The target is the D-alanyl carrier protein from Eubacteriales, and the sequence used here may be one domain of it. Its binding site spans helices and loops, with a hydrophobic patch bordered by polar and charged side chains. The starting design is an 82-residue helical minibinder. Every structure and binding outcome here is computed, and none has been measured.

Target sequence: MEEQIIAMLGDICGADPGEIQPDTALFDEGILDSFGLVQLIVALEEAFGVALDPAELERAQMATPDAIAATVRAAQG

Starting design: MSEELREKILEALRLFREDLEKYNPEMADIFKDSYEEVLEKSLEEALEFMQLLLKLIERSPHFSDEVIEAVKDAIEELKKEL

Computed backbone of the complex, before any changes:
Amino acid sequence: MEEQIIAMLGDICGADPGEIQPDTALFDEGILDSFGLVQLIVALEEAFGVALDPAELERAQMATPDAIAATVRAAQG
Amino acid sequence: MSEELREKILEALRLFREDLEKYNPEMADIFKDSYEEVLEKSLEEALEFMQLLLKLIERSPHFSDEVIEAVKDAIEELKKEL
Repeated sequence: MEEQIIAMLGDICGADPGEIQPDTALFDEGILDSFGLVQLIVALEEAFGVALDPAELERAQMATPDAIAATVRAAQG
Repeated sequence: MSEELREKILEALRLFREDLEKYNPEMADIFKDSYEEVLEKSLEEALEFMQLLLKLIERSPHFSDEVIEAVKDAIEELKKEL
């Protein structure tokens, strides 16, 4: 899952996958901006069959690939 | 991008942030520069962003009809200018 999320981030944000680690601070390092975030949430919903509401998502839940993976797993039930 | 389109996009993004901030101030802060980011994009990229945003908010109980309509108005204006 984490590897797939890192690949999605590379595609959406224009970053090389080797540039992104499971603990990379995506917002602080400027990799993920508001455009990328909206694209990512929709892509995660489609890829993993989950519903992610930006009003319910904390910044920390989306801050790293590891956090994103944990958030998706929790939404899958 | 026309001045009317700029105003519609700004209003939609302002309202989105206002509703988001009620529940999630830290997530709302991520969107603080979204208006300036939109101005740097092509009309097609801006349209895609607003359509994806609509998809996220229209099913949510946390976003008002006012935000949803503002986003739809911006989408409609973007389509006219393409």

At the outset, the binder's second and third helices cover the target's Phe35, Leu37, Val38, Ile41 and Val42. The binder loops following its first and third helices meet the target stretch from Asp53 to Leu57. Substitutions always refer to the binder, and each variant is compared with the working design, the best one up to that point.

## L52N+K55R+H62Y

By the model's reckoning, L52N+K55R+H62Y is a stronger binder than the starting design. On the binder's third helix, Asn52 turns a packing contact with target Gln39 into a hydrogen bond. Arg55 pairs with both Glu45 and Glu46 of the target, where lysine reached only Glu46. In the following loop, Tyr62 keeps histidine's hydrogen bond to target Glu56 and also lies against Asp53. Any of these could contribute, and all three enter the working design.

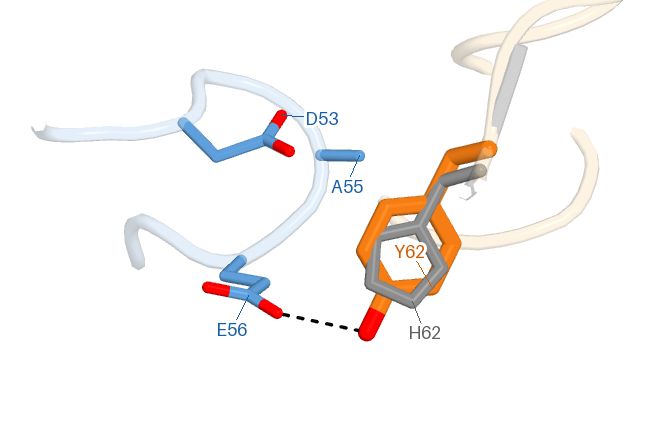
H62Y beside target Asp53, Ala55 and Glu56, with the old side chain in gray, the new one in orange and the target's residues in blue. In every panel, a dashed line is a polar contact in that particular model; the text follows the consensus of the predictions, so the two can differ.

## E26D+I30L+L53S

As for E26D+I30L+L53S, the binder is predicted to end up binding worse. Asp26 stays beside target Arg59, while Leu30 shifts from that arginine toward the target's Asp33 and Leu37. On the third helix, Ser53 hardly reaches target Val38, which leucine covered. Losing that hydrophobic cover is a plausible cost, though its effect is not isolated.

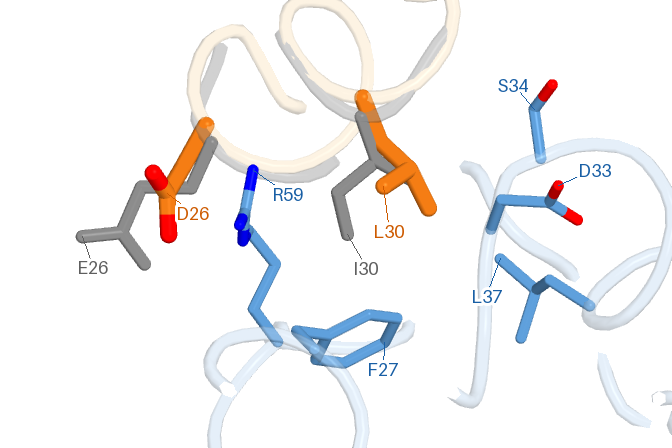
I30L and E26D with target Phe27, Asp33, Ser34, Leu37 and Arg59.

## E37R+N52Y+S60D

In the predictions, E37R+N52Y+S60D appears to compromise binding severely. Binder Glu37 sits near the like-charged target Asp33, and arginine turns that pairing into a salt bridge. However, it gives up glutamate's hydrogen bonds to target Ser34 and the backbone of Ser34 and Phe35. Tyr52 loses the hydrogen bond to target Gln39, and Asp60 replaces serine's bond to target Asp53 with a likely repulsion. The new salt bridge does not make up for the rest.

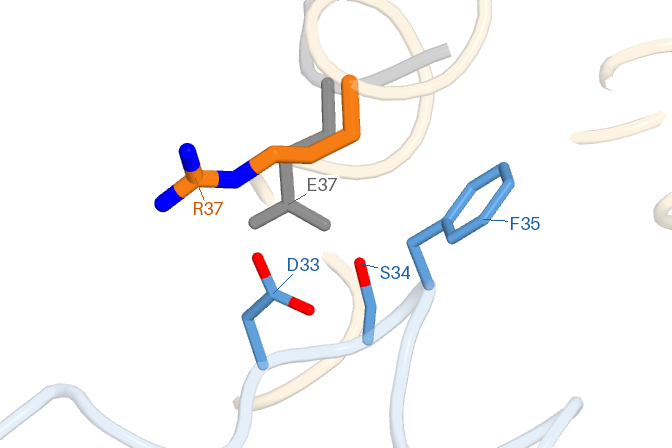
E37R with target Asp33, Ser34 and Phe35.

## F31L+S34Q+S60N

The F31L+S34Q+S60N variant is modelled as a far weaker binder than the working design. In the second helix, Leu31 still meets target Ser34 and Leu37 but falls short of Val38, which phenylalanine reached. Gln34 adds packing against target Ser34. Asn60 only grazes target Asp53, losing serine's hydrogen bond. Thinner hydrophobic packing and the missing bond may both matter.

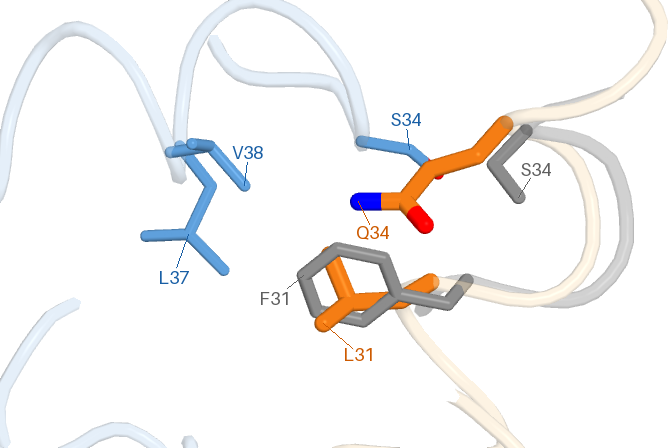
F31L and S34Q with target Ser34, Leu37 and Val38.

## Y62M

With Y62M, the computed binding ends up worse. Methionine still rests on target Ala55 and Glu56, but loses the contact with Asp53 and cannot donate tyrosine's hydrogen bond to Glu56. Because this is a single substitution, it suggests that hydrophobic bulk alone serves this acidic loop and its surroundings less well than a ring bearing a hydroxyl.

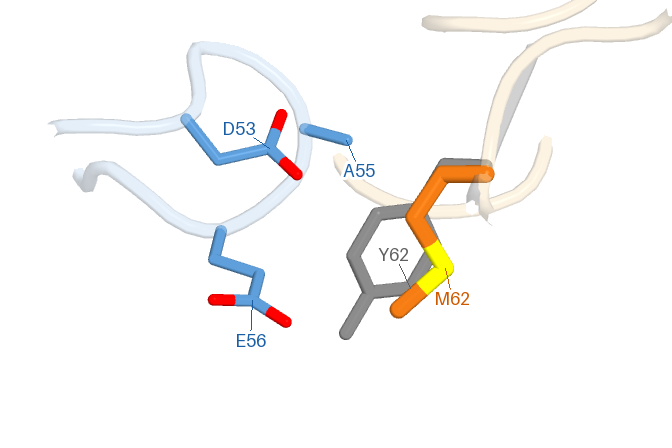
Y62M with target Asp53, Ala55 and Glu56.

## F31L+N52V+R55K

F31L+N52V+R55K appears to compromise predicted binding. This time Leu31 keeps all of phenylalanine's partners, including target Val38. Val52 gains packing on that valine but cannot hydrogen-bond to target Gln39, and Lys55 pairs with target Glu46 while letting go of Glu45. The clearest losses are polar, although leucine may also fill its space less well than the ring.

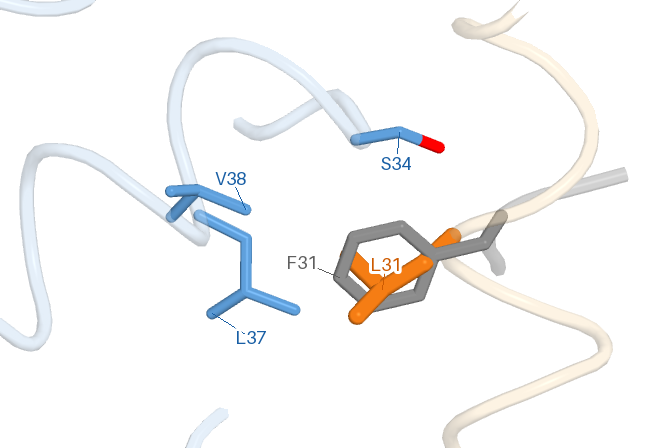
F31L with target Ser34, Leu37 and Val38.

## M27W+I30E+Y62A

The model rates M27W+I30E+Y62A a weaker binder than the working design. Trp27, on the second helix, spreads onto target Phe27, Arg59 and Met62 but leaves Leu57. Glu30 forms a salt bridge with target Arg59, while also placing a charge against Phe27. Ala62 gives up nearly all of tyrosine's contacts. That loss fits the Y62M result and could mask a benefit from either of the other substitutions.

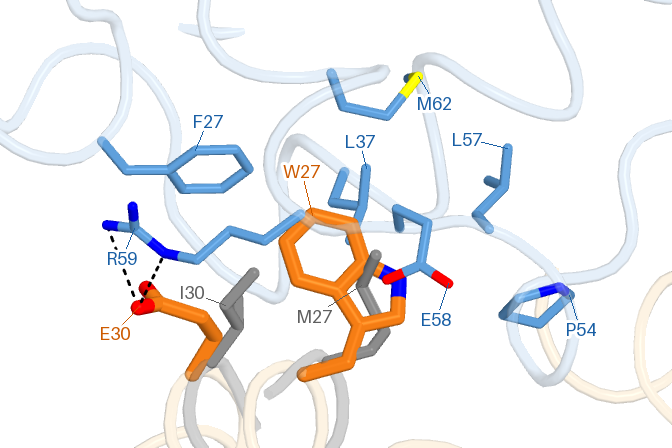
M27W and I30E with target Phe27, Leu37, Pro54, Leu57, Glu58, Arg59 and Met62.

## K41Y+F49T+L53M

As for K41Y+F49T+L53M, the binder is expected to bind worse. Tyr41, in a loop, lies on target Phe35 as lysine did, and Met53 keeps leucine's contact with target Val38. The smaller Thr49 retains target Phe35 but loses Val38. Other binder residues close in on Phe35, yet binder Glu37 loses its hydrogen bonds to the target backbone and Asn52 its bond to target Gln39. Repacking here may have unsettled those polar contacts.

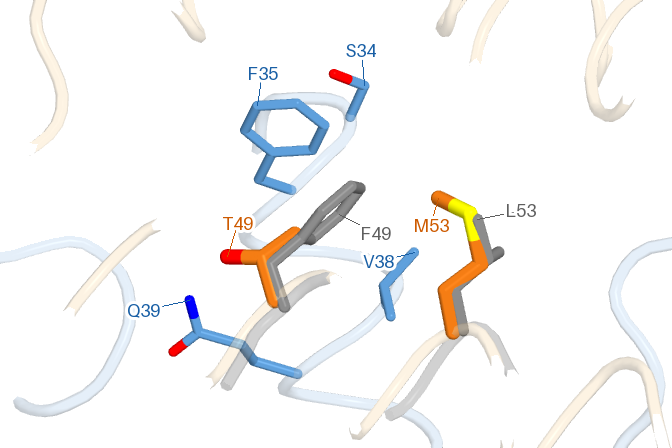
F49T and L53M with target Ser34, Phe35, Val38 and Gln39.

## S34L+F63Y

In the model, S34L+F63Y appears to boost binding. The binder's Ser34 made little contact, whereas leucine packs against the target's Ser34 and Phe35, and binder Val38 now touches that ring too. In the loop after the third helix, Tyr63 trades phenylalanine's packing on target Ala55 for a hydrogen bond to Asp53. Each new side chain suits its neighbor, one hydrophobic and one acidic, so either could account for the gain. Both join the working design.

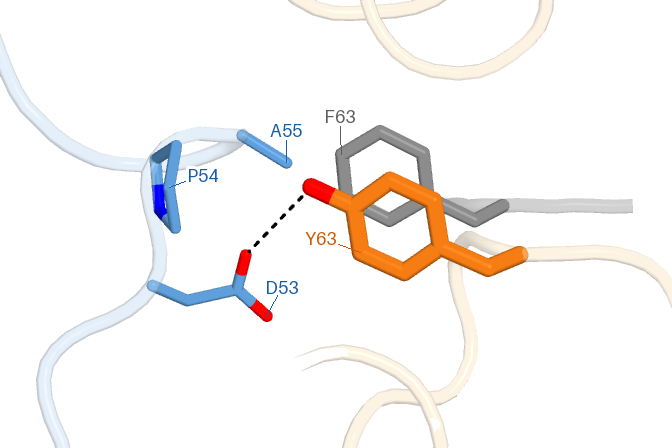
F63Y with target Asp53, Pro54 and Ala55.

## E26W

By the model's reckoning, the E26W variant is a much weaker binder than the working design. Glutamate lay against target Arg59, and tryptophan extends to Phe27 and Glu58 as well. Meanwhile, binder Met27 loses target Leu57 and Glu58, and binder Asn24 loses its hydrogen bond to the backbone of target Ala55. The large ring probably displaces its neighbors, and it also removes a negative charge beside the arginine.

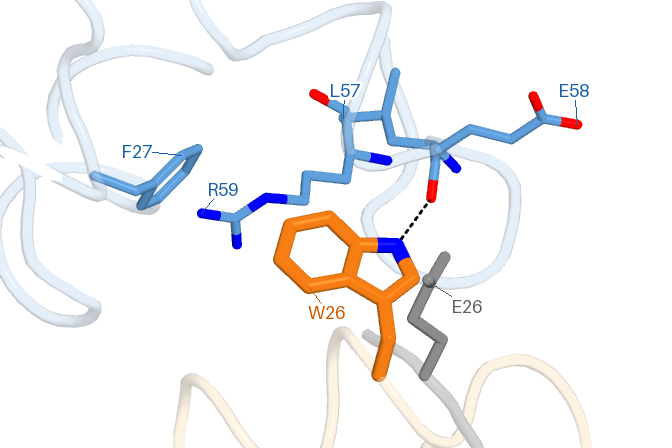
E26W with target Phe27, Leu57, Glu58 and Arg59.

## L56H

With L56H, the binder ends up with far worse predicted binding. Leucine projects from the third helix onto target Val38, Ile41 and Pro54. Histidine keeps Pro54, touches Asp53 and hydrogen-bonds to Glu45, but abandons the valine and isoleucine. Binder Arg55 also loses its salt bridge to target Glu45. A polar ring seems poorly suited to this hydrophobic spot, even when it finds a bonding partner.

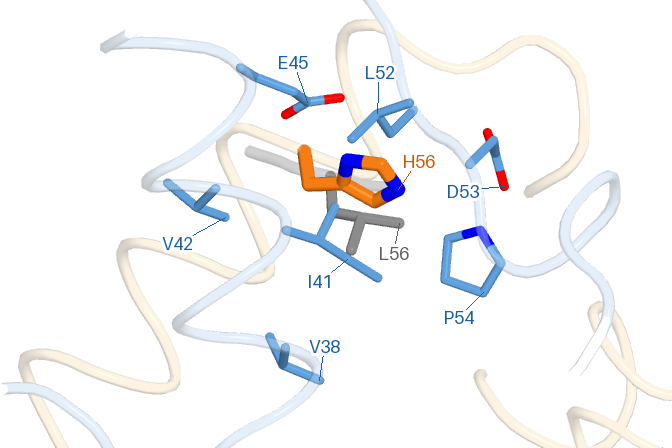
L56H with target Val38, Ile41, Val42, Glu45, Leu52, Asp53 and Pro54.

## I30V

I30V appears to boost the computed binding. Valine, one carbon smaller than isoleucine, keeps target Phe27 and Arg59 and drops the contact with Ser34. Nearby, binder Glu26 gains a hydrogen bond to the backbone of target Arg59. A compact side chain may let this end of the second helix settle better, though the contacts explain the gain only in part. Val30 is carried forward.

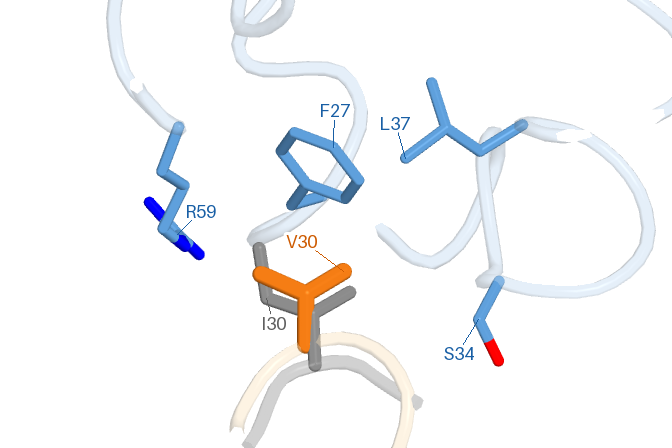
I30V with target Phe27, Ser34, Leu37 and Arg59.

## F31T+R55Y+S60H

The F31T+R55Y+S60H variant is predicted to be a far weaker binder than the working design. Thr31 touches only target Ser34, leaving Leu37, Val38 and Pro54. Tyr55 rests on target Val42 but has no charge to pair with Glu45 and Glu46. His60 exchanges serine's bond to target Asp53 for one to the backbone of Leu52. Hydrophobic packing and salt bridges go together, so the cost cannot be apportioned.

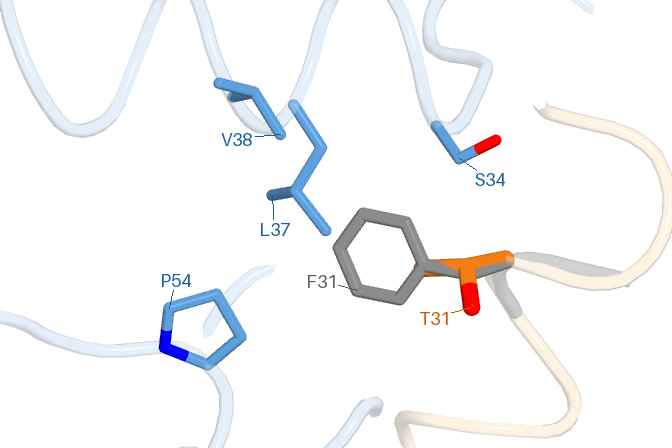
F31T with target Ser34, Leu37, Val38 and Pro54.

## L34H+E45D+Y63G

As for L34H+E45D+Y63G, modelled binding ends up much worse. His34 touches target Asp33 and Ser34 but not Phe35. Binder position 45, on the third helix, only brushes target Phe35 with either acid. Gly63 has no lasting target contact, so the hydrogen bond to Asp53 is gone, and glycine may also loosen the loop. Both contacts introduced by S34L+F63Y that looked most useful are lost at once.

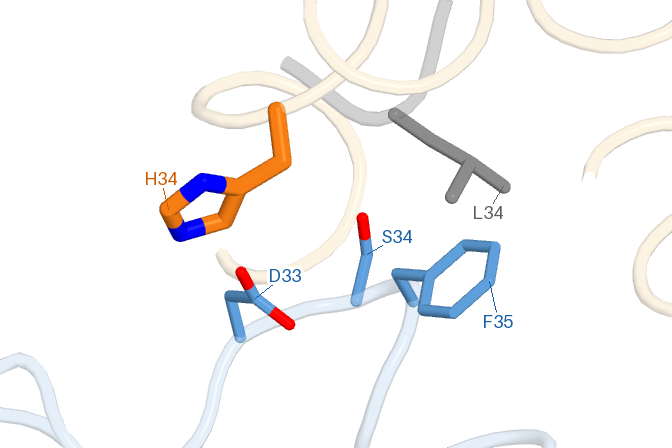
L34H with target Asp33, Ser34 and Phe35.

## N24G+R55K

In the predictions, N24G+R55K appears to weaken binding. Asn24, in the loop after the binder's first helix, hydrogen-bonds to the backbone of target Pro54, Ala55 and Leu57, while glycine holds no stable contact. Lys55 again pairs only with target Glu46, and here it also leaves Val42. Both substitutions remove polar links, and either may be responsible.

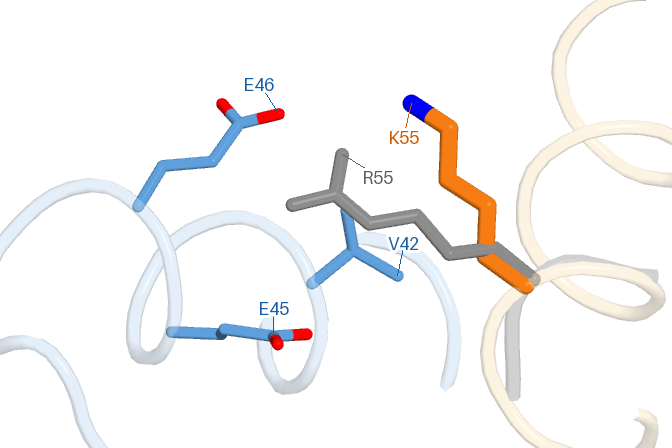
R55K with target Val42, Glu45 and Glu46.

## N24E+L34A+Y62N

The model makes N24E+L34A+Y62N a weaker binder than the working design. Glu24 lies against target Ala55, Leu57 and Glu58 but makes none of asparagine's backbone hydrogen bonds, perhaps because a carboxylate has no hydrogen to donate. Ala34 scarcely reaches target Ser34 and Phe35. Asn62 hydrogen-bonds to target Asp53 and Glu56, which is not enough to rescue the combination.

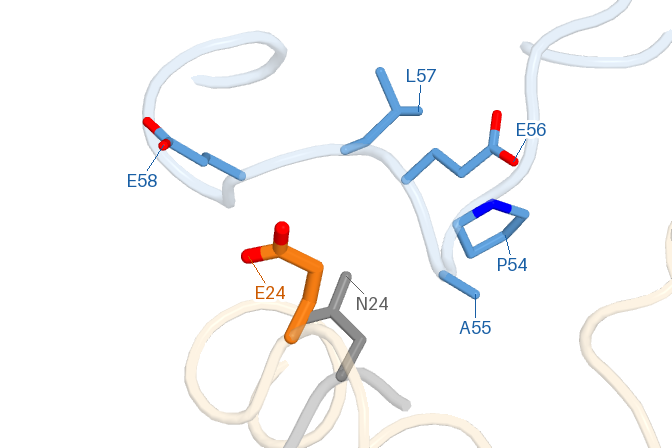
N24E with target Pro54, Ala55, Glu56, Leu57 and Glu58.

## F49G+Y62H+Y63F

With F49G+Y62H+Y63F, the binder is computed to bind worse. Gly49 all but loses phenylalanine's packing on target Phe35, Val38 and Gln39, and may destabilize the third helix. His62 and Phe63 restore the starting residues. They pack around target Ala55, but here make neither of the tyrosines' hydrogen bonds to target Glu56 and Asp53. Either the vacated space or the missing bonds could explain the decline.

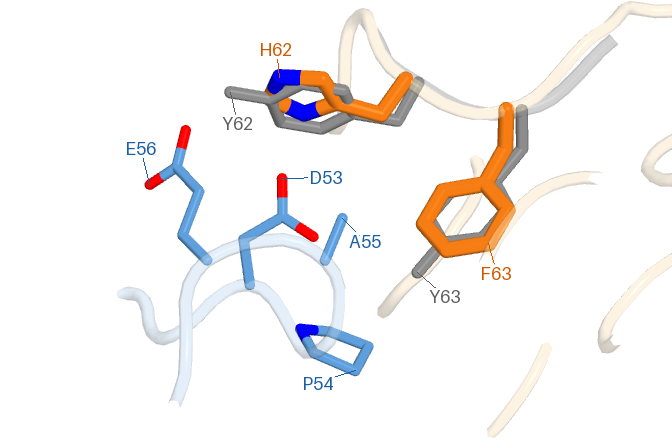
Y62H and Y63F with target Asp53, Pro54, Ala55 and Glu56.

## What the predictions favor

The best design overall carries I30V+S34L+L52N+K55R+H62Y+F63Y. It is predicted to bind far better than the starting design, and its interface is modelled with confidence.

Final design: MSEELREKILEALRLFREDLEKYNPEMADVFKDLYEEVLEKSLEEALEFMQNLLRLIERSPYYSDEVIEAVKDAIEELKKEL

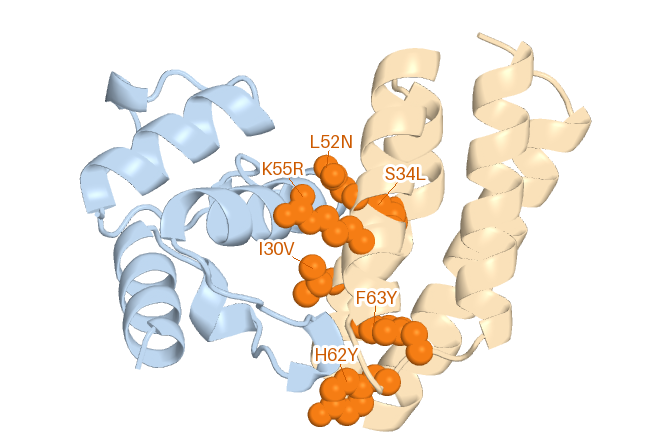
The whole final complex, with the target in pale blue, the binder in pale orange and the side chains that differ from the start as orange spheres.

The predictions favor a hydrophobic center, with binder Phe31, Leu34, Phe49 and Leu56 covering the target's Phe35, Leu37, Val38, Ile41 and Pro54. Beside target Phe27 and Arg59, they prefer a compact valine at binder position 30 and glutamate at 26. Single substitutions support the choices at 26, 30, 56 and 62, while the other preferences are inferred from combinations.

Around that center, the favored binder side chains are polar and closely matched to their partners. Asn24 holds the target backbone from Pro54 to Leu57, and Glu37 bonds to target Ser34 and the Phe35 backbone despite the nearby Asp33. Asn52 meets target Gln39, and Arg55 spans target Glu45 and Glu46, supported by binder Arg59 at Glu45. The hydroxyls of binder Ser60, Tyr62 and Tyr63 suit the target's acidic Asp53 and Glu56.

The predictions argue against a polar ring at binder position 56, a bulky one at 26 and a purely hydrophobic replacement for Tyr62. More tentatively, they discourage shrinking binder Phe31 or Phe49, placing an acid beside target Asp53, and giving up established hydrogen bonds for a new salt bridge.